Student: The target is a DUF2190 family protein from Allisonella: MAEFRQAGGKIDITATKAIAYHEVVVIGNIIAVASHSASIGEKTSAYTEGVYEIKKGNEEITQGAKVYLTTDGAITATAEGNTYAGIAWRNATANDVVADVKINA

The starting antibody Fv, with heavy (HC) and light (LC) chains each numbered sequentially, is: VH: QVQLQQSGAELVRAGSSVKMSCKASGYFFTIREINWVKQRPGQGLEWIGYIVLMDGDTSYNEKFKGKTTLTVDRSSSTAYMQLRSLTSEDAAVYFCARLYMLLGSVSLLGFDSWGQGTTLTVSS VL: DIQMTQTTSSLSASLGDRVTISCRASQDGDPYLNWYQQKPDGTVKLLIYYSSNLASGVPSRFSGSGSGTDYSLTISNLEHEDIATYFCQQFYGSTATFGGGTKLEIK

A model of the two together, with the target as the first chain:
């Protein structure tokens, strides 16, 4: 039998390295956006839902595509070697330097 | 483009409360949080706190926690700030502002859209 | 909490001048140091974010520099529209802190 614990829009984390205000953090297979900064060993929470504007290279991205976060913190449609970020919320042309992403969708 | 329209000037008696508004217009999904800032006459800017429009989460400057309540009406894209137990120290112009966020390996953050300000006068 | 100090509260300069406004943080904050312009009519606009990046629509005669605890805003080729008060601002934790402001007047 499952018991409801919380809505899941935020996840509690303990910093294993310094985390800056609104830094994108990777938690296993999900990404999250820190709610406030934390030093090593301190707790913070991180947002696991929502549509965010994230840096993108010169790649064209179609609305609804699965997108991934590179180690440099940029959005790509390439899954290999990258972390699942979510779903592209709007078309982004090759010349756009940002993508709108519904994270973890 | 984002525009923030604030409610009009208020003249309120000491000891009472006031509630002012900040209505967001433009592309709704581009406004995640509304920040509030106080400016007393001839003084600098003082950050009060923010509210997240989509879920109502708040963060306050400790100085304002007993004084201020931030709320939101999501259906009208309107944020509200209530000030209670008014004194002459609360007489100021109050601004709302959007936090612009661009995420990446280093996130870019700034208050890029400001309301016109609401002037509060407190009478004895 | 972090404190932001602008030691010069007011400044007078001539049209065409180059002026520099300083801002010092009491400690390193998060990496986000911003500059704002408040016109005499009270309107506020973002000029610089992340120490040196121009905000949209800001003339290139504005520039920002600095790191750690010491930052500056430079206005080259001063114009009449630059009459304003200039504030630095930094984030720390989940809070924002403004400097006291530097009022710029043109002779």
């Amino acid at each position: 039998m499952a018991e409801f614990r919380q809505a899941g829009g935020k996840i509690d984390i303990t910093a294993t390295k310094a985390i800056a205000y609104h830094e994108v953090v990777v938690i296993g297979n999900i990404i999250a956006v820190a709610s406030h900064s934390a030093s090593i060993g301190e707790k913070t929470s991180a947002y696991t839902e929502g549509v965010y504007e994230i840096k993108k290279g010169n790649e064209e991205i179609t609305q609804g595509a699965k997108v991934y976060l590179t180690t440099d913190g940029a959005i790509t449609a390439t899954a290999e070697g990258n972390t699942y970020a979510g779903i592209a919320w709007r078309n982004a042309t090759a010349n756009d330097v940002v993508a709108d992403v519904k994270i973890n969708a | 483009q984002v525009q923030l329209q604030q409610s009009g000037a208020e003249l309120v008696r000491a000891g009472s409360s006031v509630k002012m508004s900040c209505k967001a217009s433009g592309y709704f999904f581009t406004i995640r949080e509304i920040n509030w800032v106080k400016q007393r006459p001839g003084q600098g800017l003082e950050w009060i706190g923010y509210i997240v429009l989509m879920d109502g989460d708040t963060s306050y400057n400790e100085k304002f926690k007993g004084k201020t309540t931030l709320t939101v009406d999501r259906s009208s894209s309107t944020a509200y700030m209530q000030l209670r137990s008014l004194t002459s120290e609360d007489a100021a112009v109050y601004f709302c502002a959007r936090l612009y966020m661009l995420l990446g390996s280093v996130s870019l953050l700034g208050f890029d859209s400001w309301g016109q300000g609401t002037t509060l006068t407190v009478s004895s | 909490d972090i404190q932001m100090t602008q030691t010069t509260s007011s400044l007078s300069a001539s049209l065409g001048d180059r002026v520099t406004i300083s801002c010092r943080a009491s400690q390193d904050g998060d990496p986000y140091l911003n500059w704002y312009q408040q016109k005499p009519d009270g309107t506020v606009k973002l000029l610089i974010y992340y120490s040196s990046n121009l905000a949209s629509g800001v003339p290139s005669r504005f520039s920002g520099s600095g790191s750690g605890t010491d930052y500056s805003l430079t206005i080259s080729n001063l114009e009449h529209e630059d009459i304003a008060t200039y504030f630095c601002q930094q984030f720390y934790g989940s809070t924002a802190t403004f400097g006291g402001g530097t009022k710029l007047e043109i002779k």

Tutor: All structures and outcomes here are computed predictions, untested by experiment.

Student: The first step puts arginine in place of HC Ser105 in CDR-H3 and glutamate in place of LC Ser94 in CDR-L3. Does that count as a gain?

Tutor: It does; predicted binding rises sharply, and both changes stay. Ser105 hydrogen-bonded to the backbone of target Asp72; arginine lies against Asp72 and bonds to Thr71's backbone. Glu94 keeps serine's packing on target Tyr21 and His36, adding hydrogen bonds to His36 and Ser37. HC Tyr50 also engages, while LC Asp30 and Gly93 lose hydrogen bonds. Longer reach may help, but the credit can't be divided.

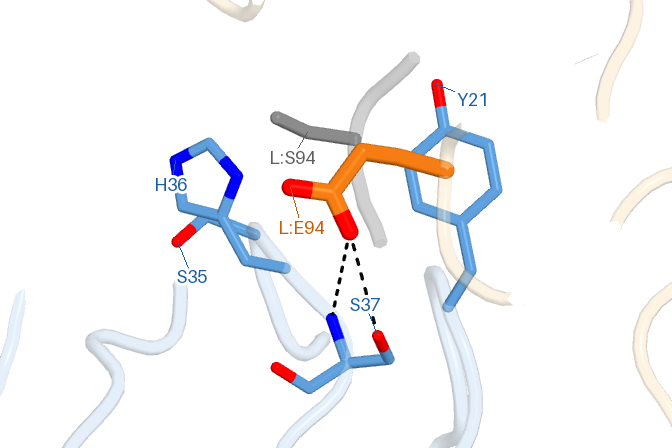
Glutamate replacing LC Ser94 near target Tyr21, His36 and Ser37, with the old side chain gray, the new orange and the target blue. These views use one predicted model apiece and draw its polar contacts as dashes; the text counts only contacts that most of the models share.

Student: What comes of methionine in place of HC Leu103 and lysine in place of HC Arg105?

Tutor: A large predicted reduction, with no reliable pose. Leu103 nestles against target Val24, Val33, Tyr52 and Ile54, its backbone bonding to Glu53 and Lys55. Methionine may fit less snugly, or lysine may miss arginine's bond to Thr71.

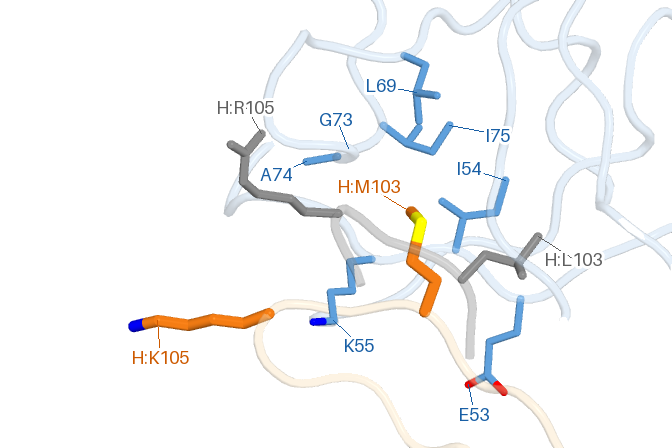
HC Met103 and Lys105, overlaid on the earlier pose, near target Glu53, Ile54 and Lys55.

Student: Is valine in place of HC Leu99 in CDR-H3, with aspartate in place of LC Glu94, favourable?

Tutor: No, it is predicted to be very unfavourable, and the pose is uncertain. Both original residues touch target Tyr21, and both replacements are shorter. Aspartate keeps the charge but may not reach target His36 and Ser37.

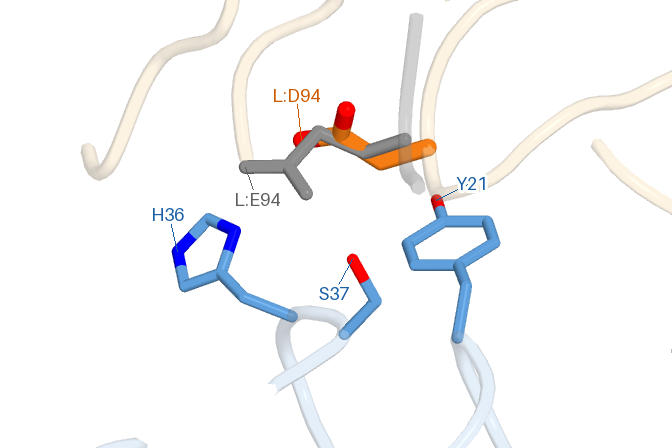
Aspartate replacing LC Glu94 near target Tyr21, His36 and Ser37.

Student: With leucine in place of LC Asp30 in CDR-L1 and tyrosine in place of LC Gly93 in CDR-L3, stronger or weaker?

Tutor: Much weaker in the model, with no dependable placement. Asp30 has no steady contact and Gly93 only grazes target Tyr21 and Ser37, so lost contacts explain little. Tyrosine may be too bulky there.

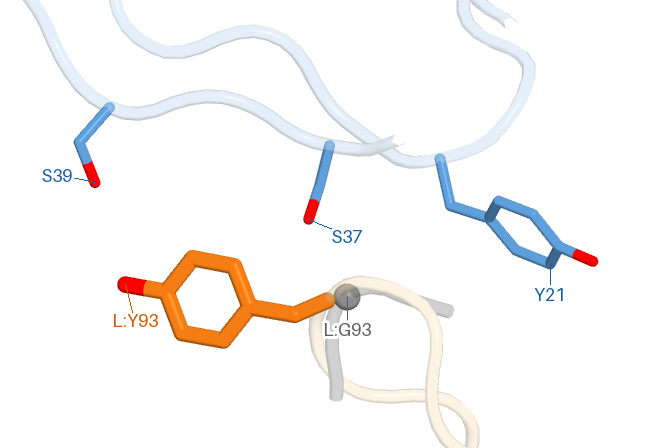
Tyrosine replacing LC Gly93, overlaid on the earlier pose, near target Tyr21, Ser37 and Ser39.

Student: Could arginine in place of HC Tyr50 in CDR-H2, with asparagine in place of LC Gly93, cost some grip?

Tutor: Yes, the predicted grip loosens. Tyr50 rests on target Tyr21 and hydrogen-bonds to His36 and Ser35's backbone; arginine only brushes them. Asn93 gains a bond to target Ser37, but LC Glu94 loses its bonds there, and HC Leu99 leaves Tyr21.

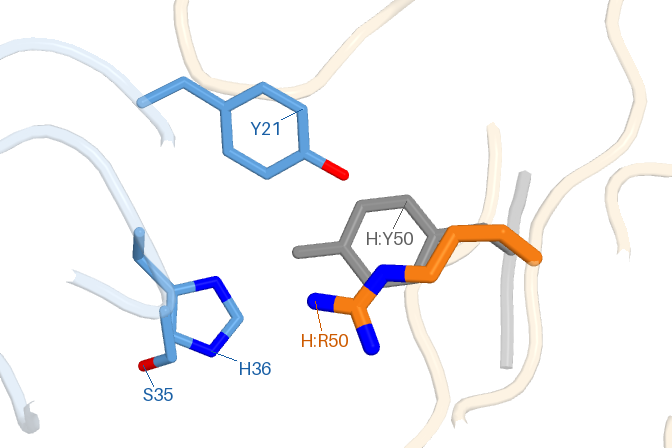
Arginine replacing HC Tyr50 near target Tyr21, Ser35 and His36.

Student: True or false: with phenylalanine in place of HC Ile31 in CDR-H1, the design falls behind the running best.

Tutor: False; predicted binding improves, and the change stays. Isoleucine had no steady contact, while phenylalanine just reaches target Tyr52. An aromatic neighbour may suit that ring, though so light a touch hardly explains the gain.

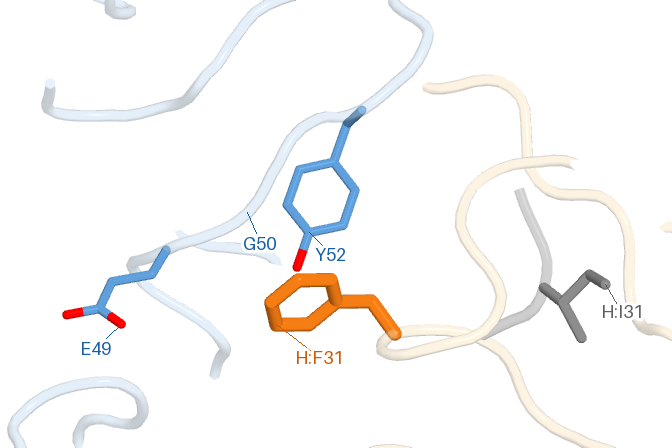
Phenylalanine replacing HC Ile31 near target Glu49, Gly50 and Tyr52, with the old binder overlaid on the new pose.

Student: Does isoleucine in place of HC Leu102 in CDR-H3 qualify as an improvement?

Tutor: It doesn't; predicted binding falls. Leucine packs against target Glu53, Ile54, Lys55 and Val98, whereas isoleucine keeps only the last two. The size is the same, so branching nearer the backbone probably spoils the fit.

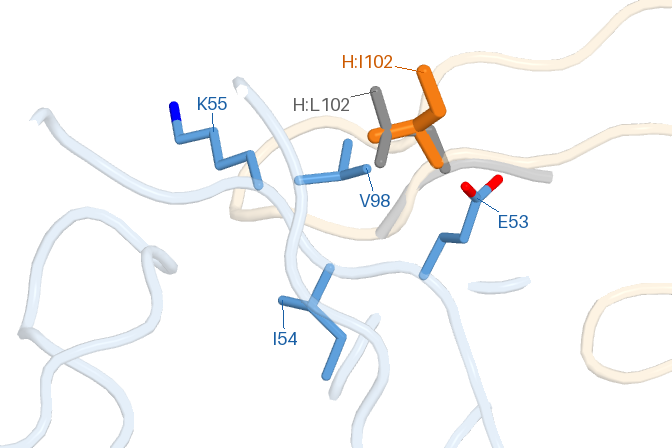
Isoleucine replacing HC Leu102 near target Glu53, Ile54, Lys55 and Val98.

Student: What is the outcome of threonine in place of LC Glu94?

Tutor: A steep predicted drop, with no trustworthy pose. Glutamate lies against target Tyr21 and His36 and hydrogen-bonds to the latter. Threonine is shorter and uncharged, and this lone change suggests that reach, charge or both matter.

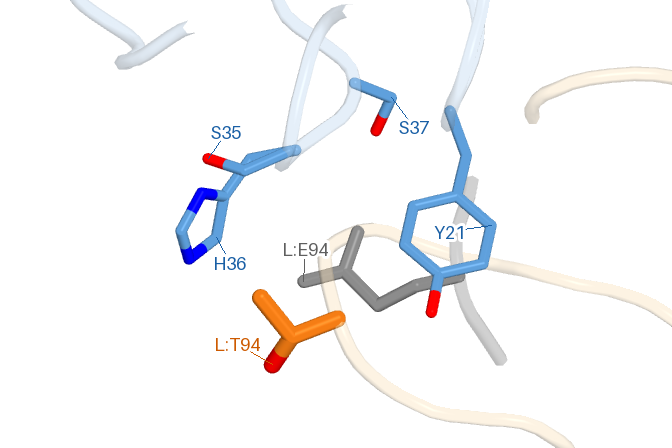
Threonine replacing LC Glu94 near target Tyr21, His36 and Ser37.

Student: Do arginine in place of HC Tyr100 and alanine in place of HC Ser107, both in CDR-H3, help?

Tutor: No, they are predicted to hurt badly, leaving the pose unresolved. Tyr100 packs against and hydrogen-bonds to target Glu53, and Ser107 bonds to His22's backbone. Both hydroxyls go, along with the ring, so either change could be responsible.

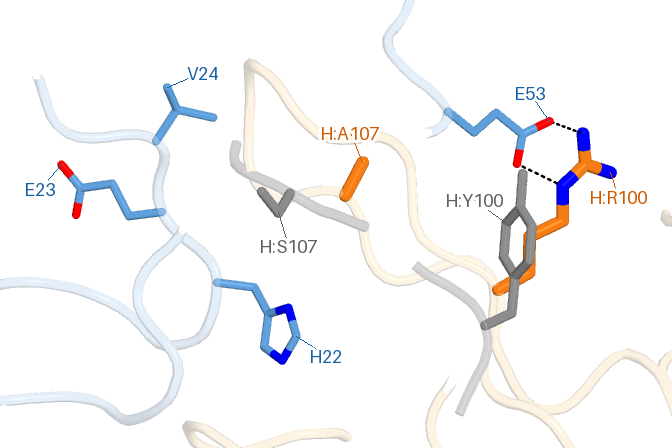
HC Arg100 and Ala107 with target His22, Glu23, Val24 and Glu53.

Student: Stronger or weaker with arginine in place of HC Gly104 and isoleucine in place of HC Leu109, in the same loop?

Tutor: Far weaker by prediction, with no clear pose. Gly104 skims target Val24, Lys55 and Gly73, where arginine could crowd the loop or repel Lys55. Isoleucine might also disturb Leu109's packing on target Tyr21 and His22.

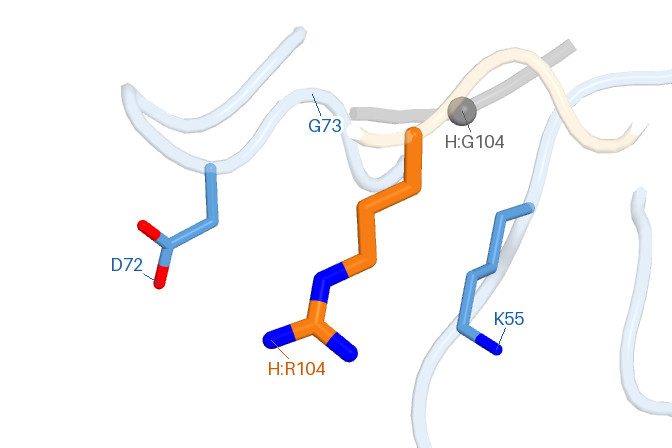
Arginine replacing HC Gly104 near target Lys55, Asp72 and Gly73.

Student: Could serine in place of HC Arg105, with alanine in place of HC Ser107, loosen the hold?

Tutor: Yes, greatly in the model, which finds no convincing pose. Serine gives up arginine's length and positive charge beside target Asp72, and alanine lacks the hydroxyl that bonds to His22's backbone. Their effects can't be separated.

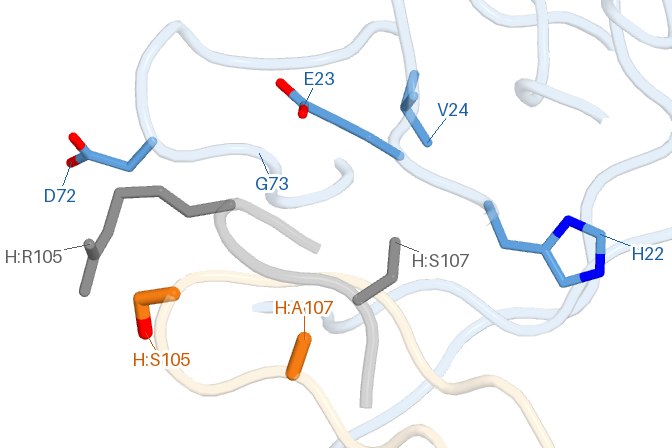
HC Ser105 and Ala107 with target His22, Asp72 and Gly73.

Student: True or false: asparagine in place of HC Leu99 and tyrosine in place of LC Glu94 leave it behind the running best.

Tutor: True; predicted binding is far poorer and the placement doubtful. Asparagine puts a polar group where leucine meets target Tyr21, and tyrosine swaps the carboxylate at target His36 for a bulky ring. Either could be costly.

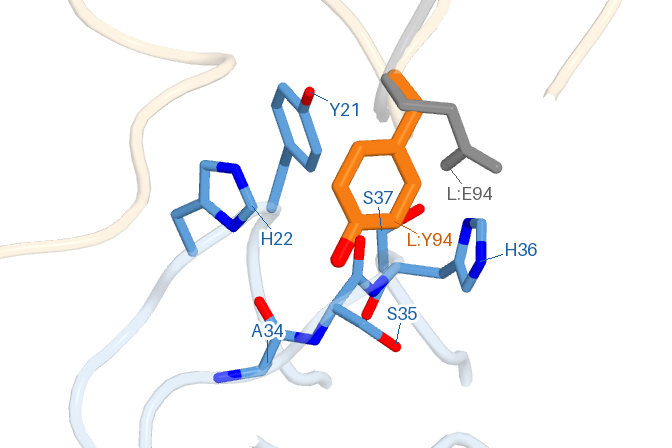
Tyrosine replacing LC Glu94, overlaid on the earlier pose, near target Tyr21, His36 and Ser37.

Student: Are serine in place of HC Asp55 in CDR-H2 and tyrosine in place of HC Leu103 worth keeping?

Tutor: No; predicted binding falls sharply, without a settled pose. Asp55 forms a salt bridge with target Lys10 and a hydrogen bond with Tyr47. Serine cannot make that bridge, and tyrosine may overfill Leu103's hydrophobic site.

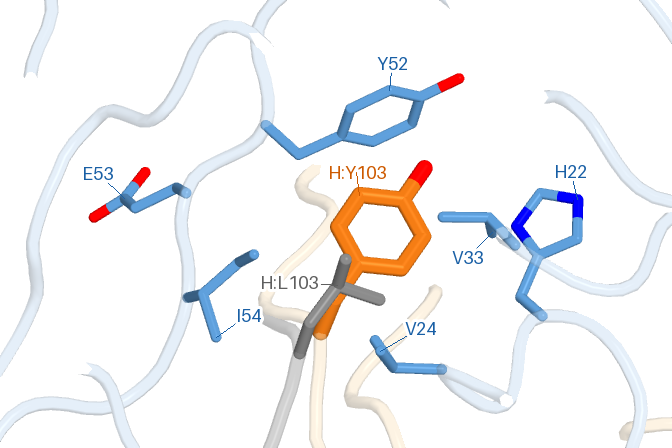
Tyrosine replacing HC Leu103 near target Val24, Val33, Tyr52 and Ile54.

Student: What follows from serine in place of HC Arg105 and tyrosine in place of LC Asp30?

Tutor: A large predicted loss, with the pose in doubt. Arg105 packs on target Asp72, while Asp30 merely grazes Ala20. This echoes the earlier return to serine, hinting that arginine matters, though the added ring could also interfere.

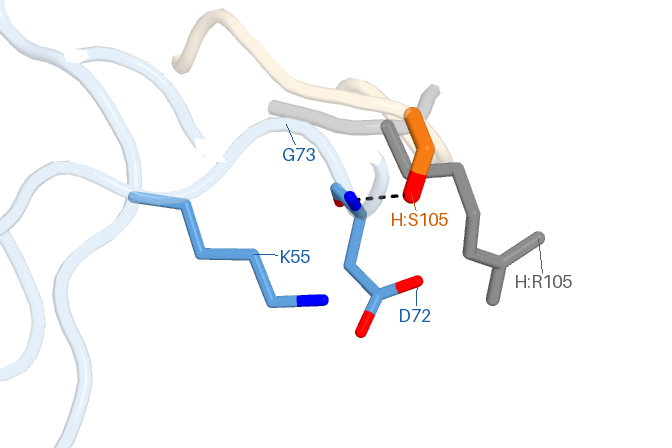
Serine replacing HC Arg105 near target Lys55, Asp72 and Gly73.

Student: Is leucine in place of HC Phe29 in CDR-H1, with isoleucine in place of HC Leu53 in CDR-H2, favourable?

Tutor: Yes, the prediction is favourable, and both are carried forward. Neither old residue has a steady contact in the running best. Leu29 lightly touches target Val51 and Asp100, Ile53 still makes no steady contact, and HC Thr30 gains a hydrogen bond to Val51's backbone. The benefit may come indirectly, through loop shape.

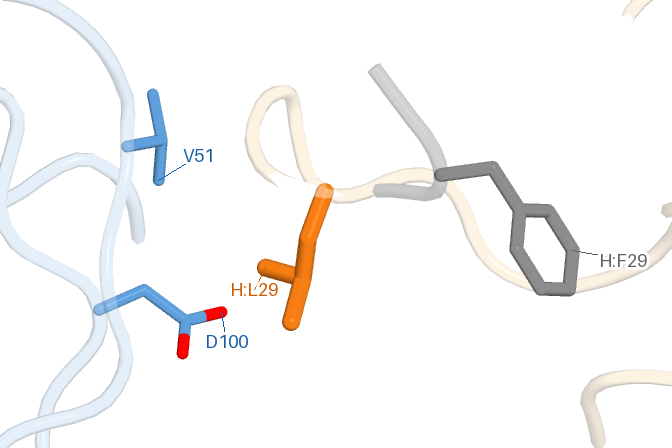
Leucine replacing HC Phe29 near target Val51 and Asp100, with the old binder overlaid on the new pose.

Student: Stronger or weaker with arginine in place of HC Tyr100 and isoleucine in place of HC Leu102?

Tutor: Much weaker, as modelled. Arginine forms a salt bridge with target Glu53 but loses tyrosine's packing, and isoleucine again loses Glu53 and Ile54. HC Thr30 and Tyr50 lose hydrogen bonds, and HC Arg105 nears the like-charged target Lys55. The new bridge apparently cannot offset all that.

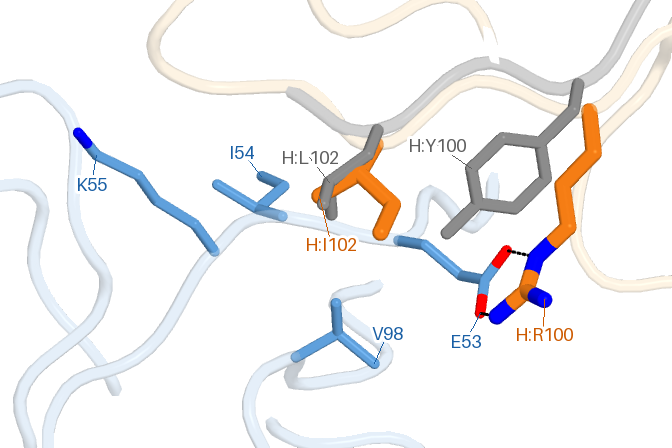
HC Arg100 and Ile102 with target Glu53, Ile54, Lys55 and Val98.

Student: Could leucine in place of HC Phe31, with serine in place of LC Gly93, cost some grip?

Tutor: Yes, the predicted grip loosens greatly. Phe31 by now packs against target His22, Tyr47 and Tyr52; leucine has no steady contact. Serine, like glycine, only skims target Tyr21 and Ser37. HC Thr30, HC Asp55 and LC Glu94 each lose a contact too. The missing ring is the likelier cause, though it isn't isolated.

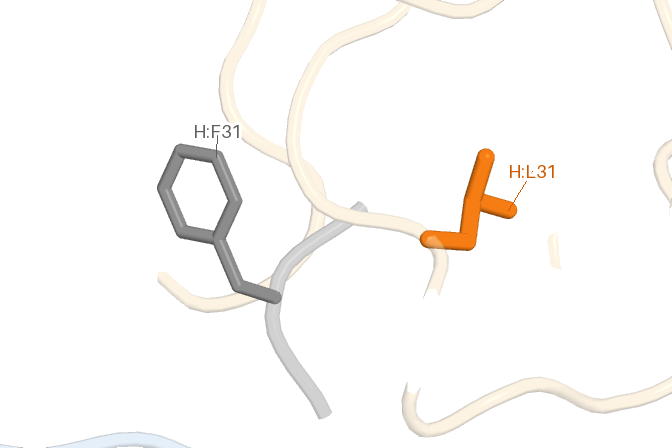
Leucine replacing HC Phe31, with the old binder overlaid on the new pose and no target residue close enough to show.

Student: Which design is best overall?

Tutor: The one with HC Leu29, Phe31, Ile53 and Arg105 and LC Glu94. It has a confidently modelled interface and is predicted to bind far better than the start: VH: QVQLQQSGAELVRAGSSVKMSCKASGYFLTFREINWVKQRPGQGLEWIGYIVIMDGDTSYNEKFKGKTTLTVDRSSSTAYMQLRSLTSEDAAVYFCARLYMLLGRVSLLGFDSWGQGTTLTVSS VL: DIQMTQTTSSLSASLGDRVTISCRASQDGDPYLNWYQQKPDGTVKLLIYYSSNLASGVPSRFSGSGSGTDYSLTISNLEHEDIATYFCQQFYGETATFGGGTKLEIK

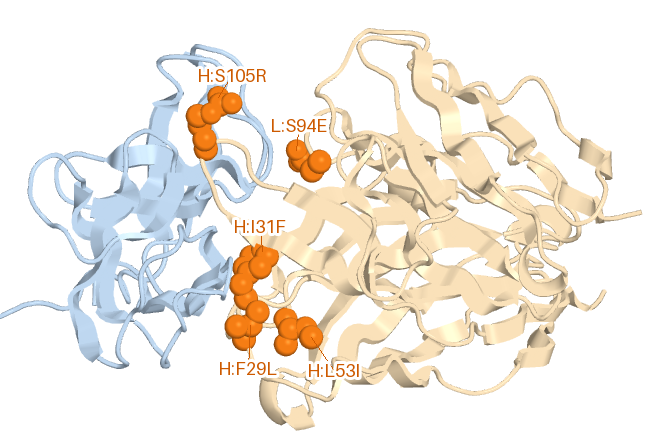
The final complex, target pale blue and binder pale orange, with side chains that differ from the start as orange spheres.

Student: What does this target want from a binder?

Tutor: The predictions favour leucines at HC 102 and 103 against the target's Tyr52 to Lys55 strand, with backbone hydrogen bonds from 103. Around target Tyr21, His22 and His36, they favour HC Tyr50, Leu99 and Leu109, and a long acidic side chain at LC 94. They also favour an aromatic ring at HC 31, tyrosine at HC 100 against target Glu53, a hydroxyl at HC 107, arginine at HC 105 beside target Asp72, and aspartates at HC 55 and 57 facing target Lys10.

The clearest things to avoid are isoleucine at HC 102 and threonine at LC 94, each tried alone. Enlarging LC Gly93 or HC Gly104 and trading interface tyrosines for arginine also look unfavourable, though that evidence comes only from paired changes.